Scientist: One strand tyrosine stands out on this target, the PC4 C-terminal domain-containing protein p15 from Ancylobacter, because the starting minibinder meets it with several neighbouring residues at once. These are the two chains.
Target sequence: MTAPALPADVATIRKNARECLAVRLCEYEGRPYLDLRLIDAASGPRPQFTKRGVTLRPSLIGDLIAALQAAQERARELGLLDGEGAR
Starting binder: SRREMEEAREELENVQRSANSAIDFLKSELERIGGNSEYLERVLELAEENREHLRELEERIDRLSVREARRIIRERDGVDDVIYDLIEEYQQ

Structure prediction before any mutation:
């Protein structure tokens, strides 16, 4: 069995014209964690690392997914996901 | 209380992960630029020292009062904030 290759870049979500939300899996002393972090993608030629992030134990990833799915459903019920002018 | 100590341990974990993410960035950046930055090498050294202090606290935290543990955690969190500020300054 081989050790996982961490840190791993998993996904990047474009938050707005200037910022992305980076999703990474990281490791400290054999203890993996999820790192969700804002990256400033517009201030220079390379994306800029920021201190605006949170870290979670991997066992909480499922809970986060469920919470985001619930948020999406509630937003749909409230009409927040509809087309133009949904505010 | 036992609840308060568990909260302190969770706070410690958050600072440890934050410190590790900064160290990973610093090592990756130094590798990208060929190791040619005394500034980043010094910041990395400070960050690794802070992470070592956090590891040492983790080993002895159960022998401390909640108040003492939280004081030390917050001191290390303050150093972690400085490390992040130094990284931001580098990127300017």
């Amino acid at each position: 069995m081989t050790a996982p290759a961490l840190p791993a870049d998993v996904a990047t979500i474009r938050k707005n014209a200037r910022e992305c939300l980076a999703v990474r899996l990281c490791e400290y002393e054999g203890r993996p964690y999820l790192d969700l972090r804002l990256i400033d993608a517009a201030s220079g030629p390379r994306p800029q690392f920021t201190k605006r992030g949170v870290t979670l134990r991997p066992s909480l990833i499922g809970d986060l997914i469920a919470a985001l799915q619930a948020a999406q459903e509630r937003a749909r019920e409230l009409g927040l996901l509809d087309g133009e002018g949904a505010r | 209380s036992r609840r308060e100590m568990e909260e302190a341990r969770e706070e410690l974990e958050n600072v440890q992960r934050s410190a590790n993410s900064a160290i990973d960035f610093l090592k990756s950046e130094l590798e990208r630029i060929g190791g040619n930055s005394e500034y980043l090498e010094r910041v990395l050294e400070l960050a690794e020292e802070n992470r070592e202090h956090l590891r040492e606290l983790e080993e002895r935290i159960d022998r401390l009062s909640v108040r003492e543990a939280r004081r030390i955690i917050r001191e290390r969190d303050g150093v972690d904030d400085v490390i992040y500020d130094l990284i931001e300054e580098y990127q300017q």
How does the binder sit on it?

Colleague: The tyrosine is the target's Tyr33. The binder's first helix runs past it: Arg17 and Ser21 each form a hydrogen bond to it through their backbone, and the side chains of Asn20 and Ser21 add more. Helix 3 covers the target's Phe49 and Lys51, while helix 2 reaches the target's Arg31. Every structure and every outcome we discuss is a computer prediction; no assay stands behind any of it.

Scientist: Start in helix 1, with R17F/R32H. What do the two arginines do beforehand?

Colleague: Arg17 lies against the target's Tyr33 and Thr55 and hydrogen-bonds to both. Arg32 sits beside the target's Arg46, positive against positive. With both edits made, the design is more likely to bind, by the model, so they become the template. Phe17 keeps its backbone bond to Tyr33 and now touches the target's Tyr28 too, while His32 hydrogen-bonds to Arg46. I infer that an aromatic ring suits the tyrosines and that losing a like charge helps near Arg46, but the step can't divide the credit.

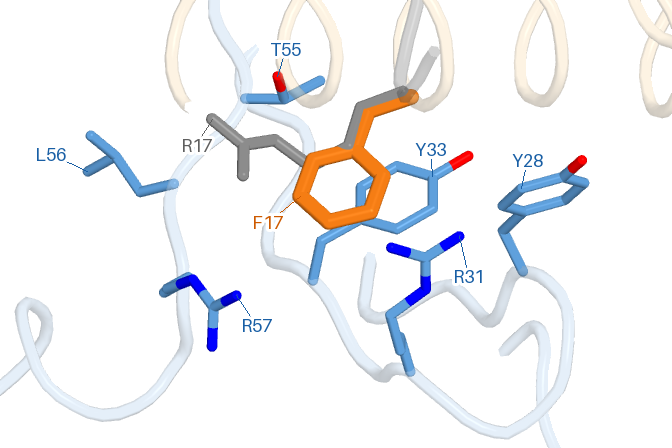
Close-up of R17F beside the target's Tyr28, Tyr33 and Thr55, with the old side chain gray, the new one orange and the target's residues blue. Dashes in these pictures mark polar contacts in a single prediction; the text follows the consensus of the predictions, so the two can differ.

Scientist: Next is D24E, further along the same helix. It keeps the charge and adds length.

Colleague: Asp24 has no steady contact with the target. The score hardly moves, and the template stays. Glu24 does reach the target's Pro7, but the binder's Arg55 loses its salt bridge with the target's Glu29. Perhaps the two changes offset each other.

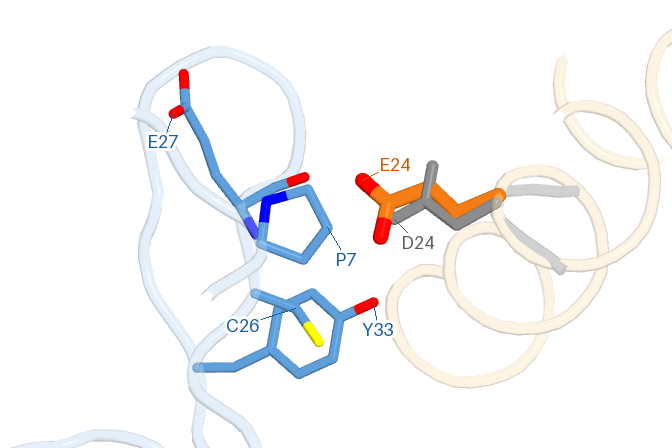
Close-up of D24E, with the target's Pro7, Glu27 and Tyr33 drawn.

Scientist: What about F17I/D24F? Phe17 touches the target's Tyr28, Tyr33 and Thr55, and Asp24 still touches nothing steadily.

Colleague: That step is far inferior by the score, and the template is kept. The model no longer places the binder reliably, so there are no new contacts to interpret. Losing the ring at position 17 is a plausible cause, but two edits came together.

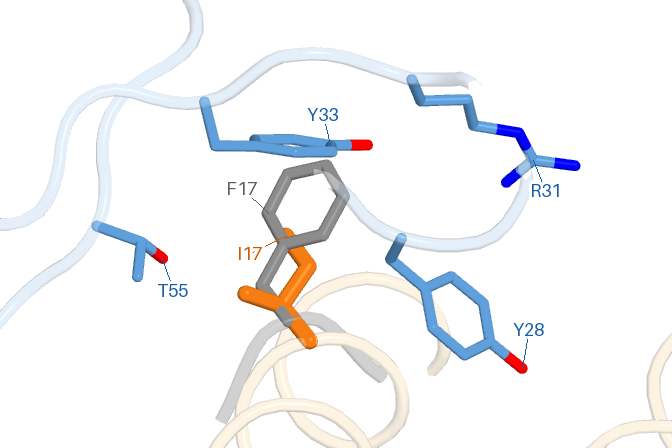
Close-up of F17I, with the target's Tyr28, Arg31, Tyr33 and Thr55 drawn.

Scientist: Then S21T, a single methyl group added. Ser21 bonds to the target's Tyr33 through both backbone and side chain, and its side chain also reaches the target's Asp35.

Colleague: The modelled interface improves, and Thr21 joins the template. Both bonds to Tyr33 survive and the one to Asp35 goes, while the side chain now touches the target's Phe49. Arg55 loses its salt bridge with the target's Glu29 again. My inference is that threonine keeps the useful hydroxyl and adds a little greasy surface.

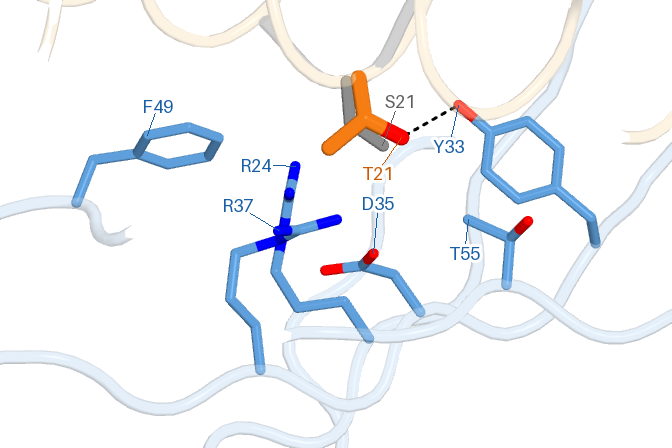
Close-up of S21T, with the target's Tyr33, Asp35, Arg37 and Phe49 drawn.

Scientist: H53I moves to helix 2. Does His53 touch the target at all?

Colleague: Not steadily, and neither does Ile53. Predicted binding is essentially unchanged, and the template stands. That fits a position away from the interface.

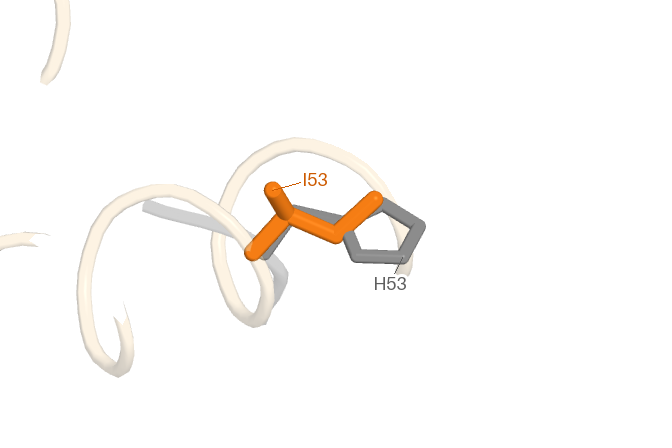
Close-up of H53I, with no target residue near enough to be drawn.

Scientist: Now three edits at once: E58H/D81W/Q91L.

Colleague: Glu58, in helix 2, forms a salt bridge with the target's Arg31, though it also sits near the target's Glu29. In helix 3, Asp81 pairs with the target's Lys51, and Gln91 lies on the target's Gln48 and Phe49, its side chain bonding to Phe49's backbone. Together the edits are predicted to weaken binding severely, so none is kept. His58 and Trp81 only graze their old partners, and Leu91 keeps Phe49 alone. Thr21's backbone bond to Tyr33 disappears as well. The lost salt bridges are a likely part of the reason, though no single edit can be blamed.

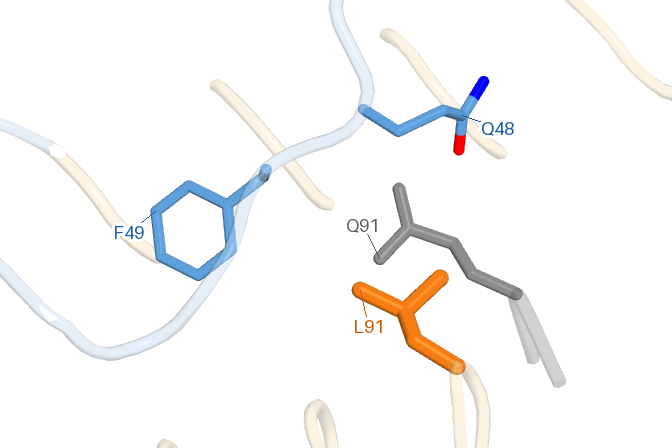
Close-up of Q91L, with the target's Gln48 and Phe49 drawn.

Scientist: Back to helix 1 for N14D/N20Q. Asn14 hydrogen-bonds to the target's Thr55. And Asn20?

Colleague: Its side chain bonds to the target's Tyr33 and to the backbone of the target's Glu27, and it rests on the target's Tyr28. The outcome is a near tie, and the template doesn't change. Asp14 gains a salt bridge with the target's Arg57. Gln20 touches both tyrosines but loses its hydrogen bonds, while the neighbouring Gln16 gains one to Tyr28. Gains and losses may simply balance.

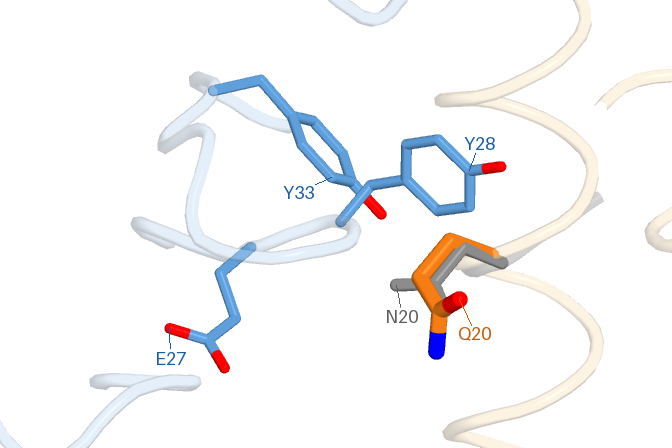
Close-up of N20Q, with the target's Glu27, Tyr28 and Tyr33 drawn.

Scientist: Take F17I again, this time alone. Phe17 has the same three neighbours as before, plus its backbone bond to Tyr33.

Colleague: By the model, the design is much less likely to bind, and Phe17 stays in the template. Again there is no dependable placement to examine. This step does isolate the edit: isoleucine at 17 is enough to cause the collapse. It is greasy but has no aromatic ring, which is probably what matters beside two tyrosines.

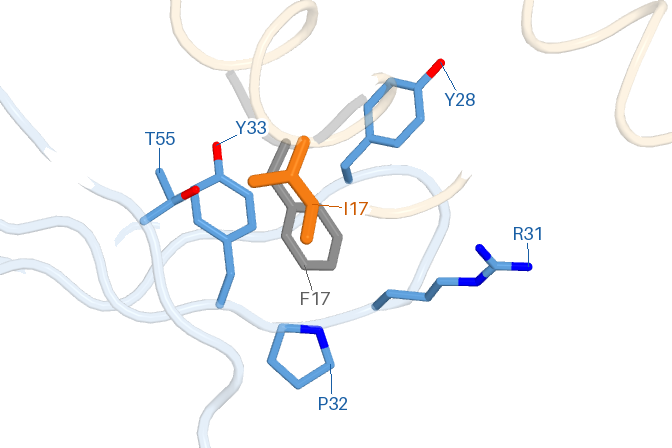
Close-up of F17I on its own, with the target's Tyr28, Arg31, Tyr33 and Thr55 drawn.

Scientist: Next, A19V/F25Y/Y84W. Ala19 has no steady contact, Phe25 lies on the target's Phe49, and Tyr84 in helix 3 covers the target's Phe49 and Lys51.

Colleague: This trio is predicted to strengthen binding, and all three edits enter the template. Trp84 now spans the target's Arg37, Phe49, Thr50 and Lys51. Tyr25 stays on Phe49, and Val19 still touches nothing. Some contacts vanish, including Asp81's salt bridge with Lys51. The broader aromatic surface at 84 is the most visible gain, but that is an inference, since the three were never separated.

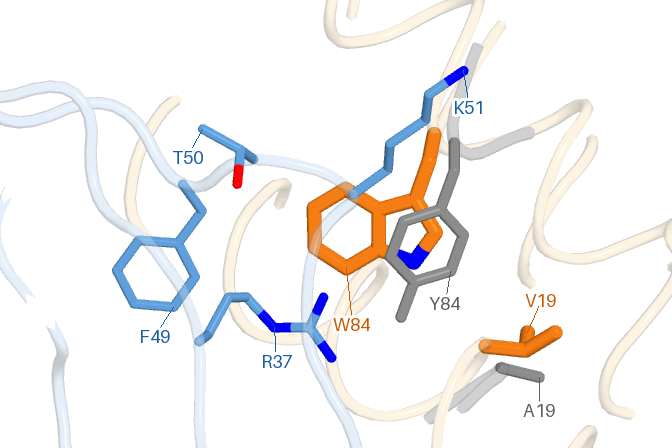
Close-up of Y84W and A19V, with the target's Arg37, Phe49, Thr50 and Lys51 drawn.

Scientist: What happens with N20Q/H32K/W84Y? Asn20 has its bonds to Tyr33 and Glu27, His32 rests on Arg46, and Trp84 has its four neighbours.

Colleague: The modelled interface deteriorates, and the template is unchanged. Lys32 has no steady contact, Tyr84 loses the target's Arg37 and Thr50, and Gln20 keeps the two tyrosines without hydrogen bonds. Glu10's salt bridge with the target's Arg57 also goes. A lysine facing Arg46 probably suffers from like charge, but the blame is shared among three edits.

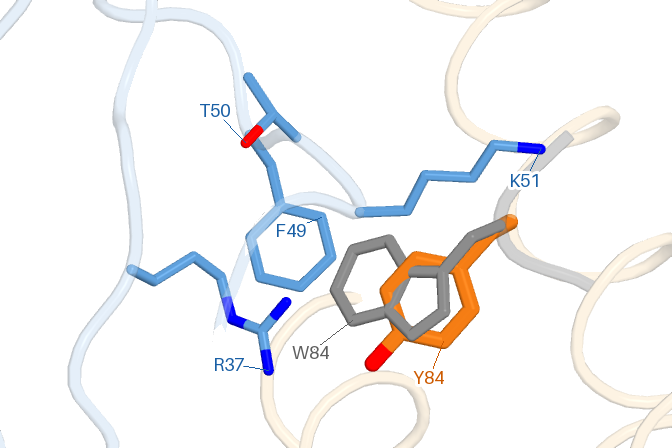
Close-up of W84Y, with the target's Arg37, Phe49, Thr50 and Lys51 drawn.

Scientist: Then two leucines, Q16L/Y25L. Gln16 sits on the target's Tyr28 and Tyr25 on its Phe49.

Colleague: Together they are predicted to diminish binding sharply, so both are dropped. Oddly, each leucine still touches its old partner, and Arg55 even regains its salt bridge with Glu29. On the other side, Glu10 loses Arg57 and Trp84 loses Phe49. The contacts explain only part of so large a drop. Leucine offers neither glutamine's polarity nor tyrosine's ring, which may matter here.

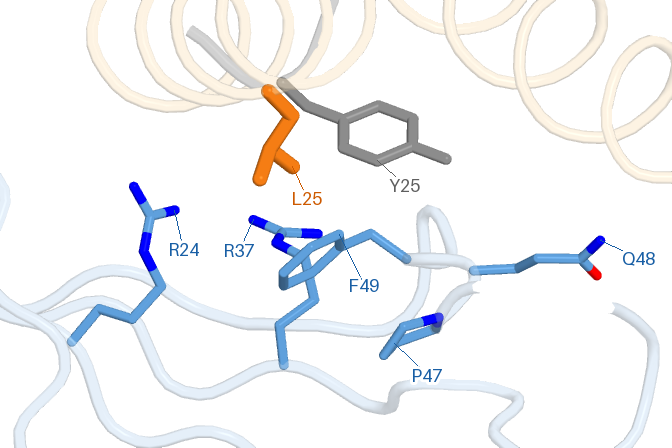
Close-up of Y25L, with the target's Arg37, Pro47, Gln48 and Phe49 drawn.

Scientist: E49R, in helix 2, reverses a charge. Is Glu49 in contact with anything?

Colleague: With nothing steady on the target, and Arg49 isn't either. Even so, the edit is inferior by the score, and Glu49 remains. Glu10's salt bridge with Arg57 and Arg55's contact with Glu29 are lost at a distance. One possible reason is that extra positive charge is unwelcome near a target site rich in arginine and lysine.

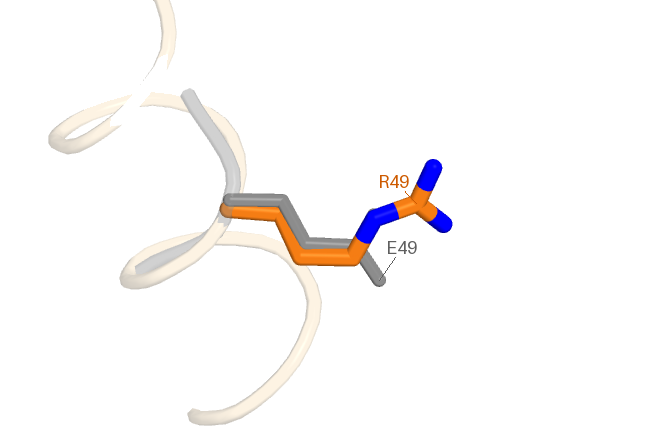
Close-up of E49R, with no target residue near enough to be drawn.

Scientist: How about E10Y/I33K, near either end of helix 1? Glu10 pairs with the target's Arg57, and Ile33 just brushes Arg46.

Colleague: There is no real difference in the prediction, and the template holds. Tyr10 stays against Arg57 and hydrogen-bonds to it, while Lys33 makes no steady contact. Tyrosine's hydrogen bond may make up for the lost salt bridge.

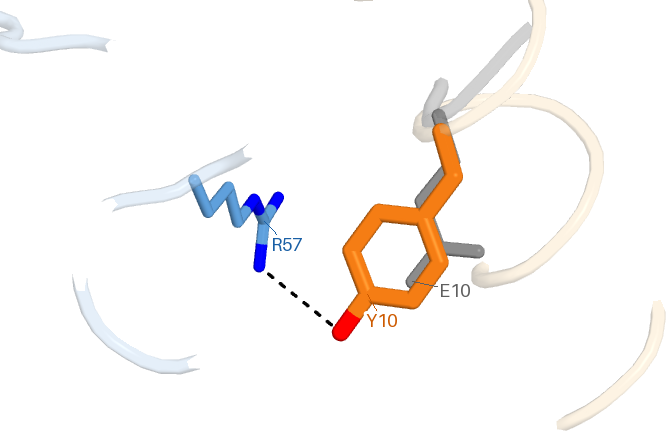
Close-up of E10Y, with the target's Arg57 drawn.

Scientist: F17M/W84Y tries another greasy side chain at 17. In this template Phe17 also touches the target's Arg31.

Colleague: The pair is far less likely to bind, by the model, and is not adopted. Met17 keeps the backbone bond, Tyr33 and Thr55, but loses Tyr28 and Arg31. Tyr84 again gives up Arg37 and Thr50. Both edits shrink aromatic surface, which probably hurts, though their shares can't be told apart.

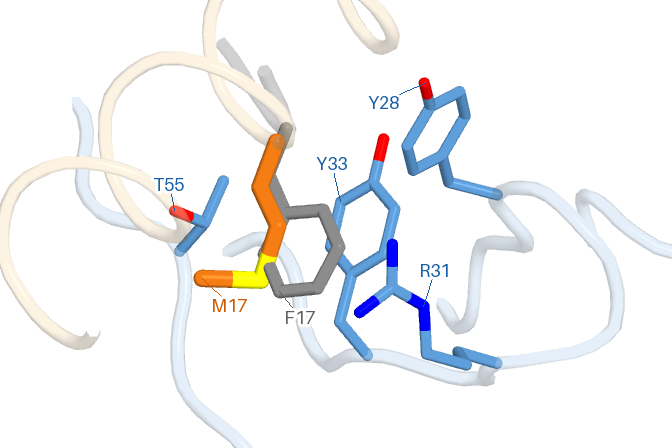
Close-up of F17M, with the target's Tyr28, Arg31, Tyr33 and Thr55 drawn.

Scientist: N20Q returns with a new companion: N20Q/Y90W. Tyr90, in helix 3, has no steady contact.

Colleague: This time the step is predicted to boost binding, and both edits join the template. Gln20 now touches only Tyr28, having lost its bonds to Tyr33 and Glu27. Gln16 gains a hydrogen bond to Tyr28, and Asp24 reaches Pro7. Trp90 still touches nothing on the target. These contacts don't clearly explain the gain, and neither edit can claim it.

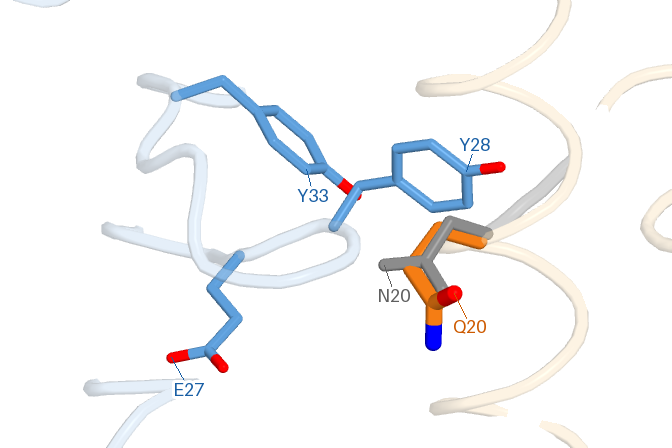
Close-up of N20Q, with the target's Glu27, Tyr28 and Tyr33 drawn.

Scientist: Consider M5R/S28D. Met5 is out of contact, and Ser28 hydrogen-bonds to the target's Arg46. An aspartate there looks reasonable on paper.

Colleague: On paper, yes, but the pair is inferior by the score, and the template keeps Met5 and Ser28. Asp28 merely skims Arg46, and Arg5 contacts nothing. The likely trouble is a hydrogen bond lost with no salt bridge to replace it, although M5R may contribute.

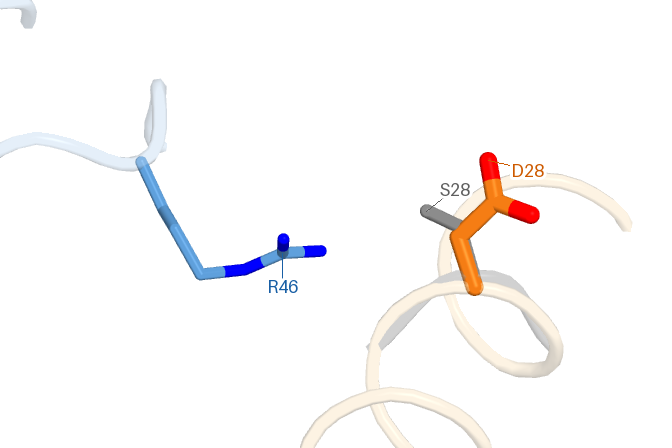
Close-up of S28D, with the target's Arg46 drawn.

Scientist: T21E/R55T next. Thr21 holds Tyr33 through backbone and side chain and touches the target's Arg37, while Arg55 lies by the target's Glu29.

Colleague: Predicted binding falls steeply, and the template survives intact. The binder has no trustworthy placement, so there are no new contacts to report. A bulkier, charged side chain replacing a small hydroxyl at 21 is a reasonable suspect, but R55T came with it.

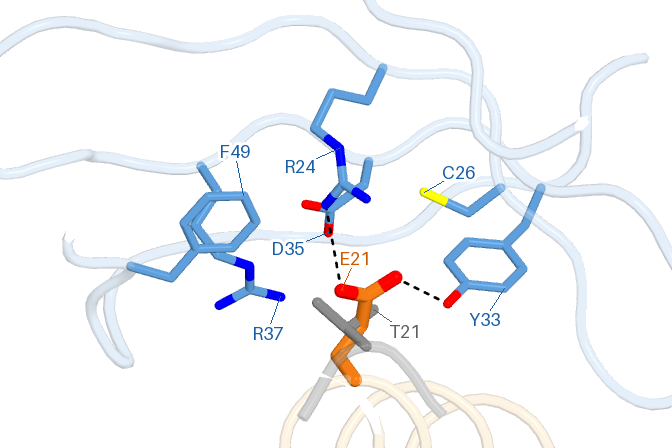
Close-up of T21E, with the target's Tyr33, Asp35, Arg37 and Phe49 drawn.

Scientist: And E13L/Q16F? Glu13 forms a salt bridge with the target's Arg57, and Gln16 hydrogen-bonds to Tyr28.

Colleague: The modelled interface deteriorates badly, so neither edit is taken. Leu13 only skims Arg57 and Arg31. Phe16 stays on Tyr28 without the hydrogen bond, and Asp24 loses Pro7. Greasy side chains probably can't replace those polar links, whichever edit costs more.

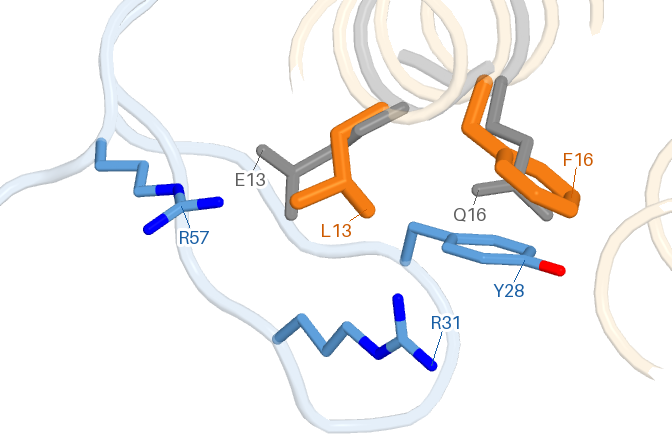
Close-up of E13L and Q16F, with the target's Tyr28, Arg31 and Arg57 drawn.

Scientist: N14D by itself, then. Asn14 now only grazes Thr55.

Colleague: It comes out level, and Asn14 stays. Asp14 does form a salt bridge with Arg57, and Glu10 touches that arginine too. Since Glu13 already pairs with Arg57, another acid may add little.

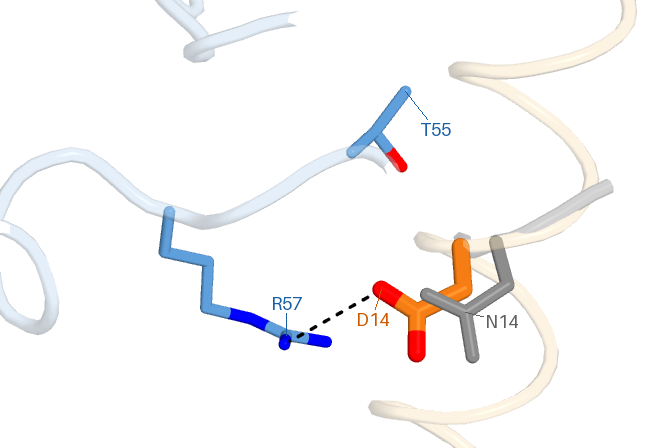
Close-up of N14D, with the target's Thr55 and Arg57 drawn.

Scientist: So which design ends up best?

Colleague: The template from the N20Q/Y90W step, which is far superior to the starting design by the score. It carries R17F, A19V, N20Q, S21T, F25Y, R32H, Y84W and Y90W.
Best design: SRREMEEAREELENVQFSVQTAIDYLKSELEHIGGNSEYLERVLELAEENREHLRELEERIDRLSVREARRIIRERDGVDDVIWDLIEEWQQ

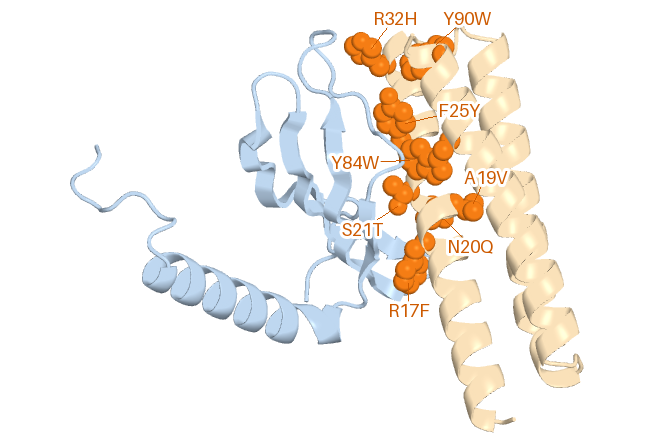
The whole final complex, with the target pale blue, the binder pale orange and the side chains that differ from the start shown as orange spheres.

Scientist: What does this target want from a binder, then?

Colleague: The predictions favor a first helix centred on Tyr33, with phenylalanine at 17. Isoleucine fails there alone, and methionine fails in company. Position 21 favors a small hydroxyl side chain, threonine over serine. Glutamine at 16 looks worth keeping for Tyr28, since leucine and phenylalanine both sit in poor pairs. Position 20 is less settled: glutamine appears in a tie, a loss and a gain.

Around Phe49, the predictions favor aromatic rings at 25 and 84, with tryptophan at 84, though no step isolates either. Gln91 also holds Phe49's backbone. For the target's basic residues, keep acids: Glu13 for Arg57, Glu58 for Arg31 and Asp85 for Lys51, the last never varied. Near Arg46, Ser28 and His32 supply hydrogen bonds.

Avoid swapping those polar partners for greasy side chains, and be wary of added positive charge. E49R does worse alone, and H32K and M5R sit in losing combinations, although I33K is in a tie. Positions 14, 24 and 53 tolerate the single edits N14D, D24E and H53I, so they offer freedom more than gain.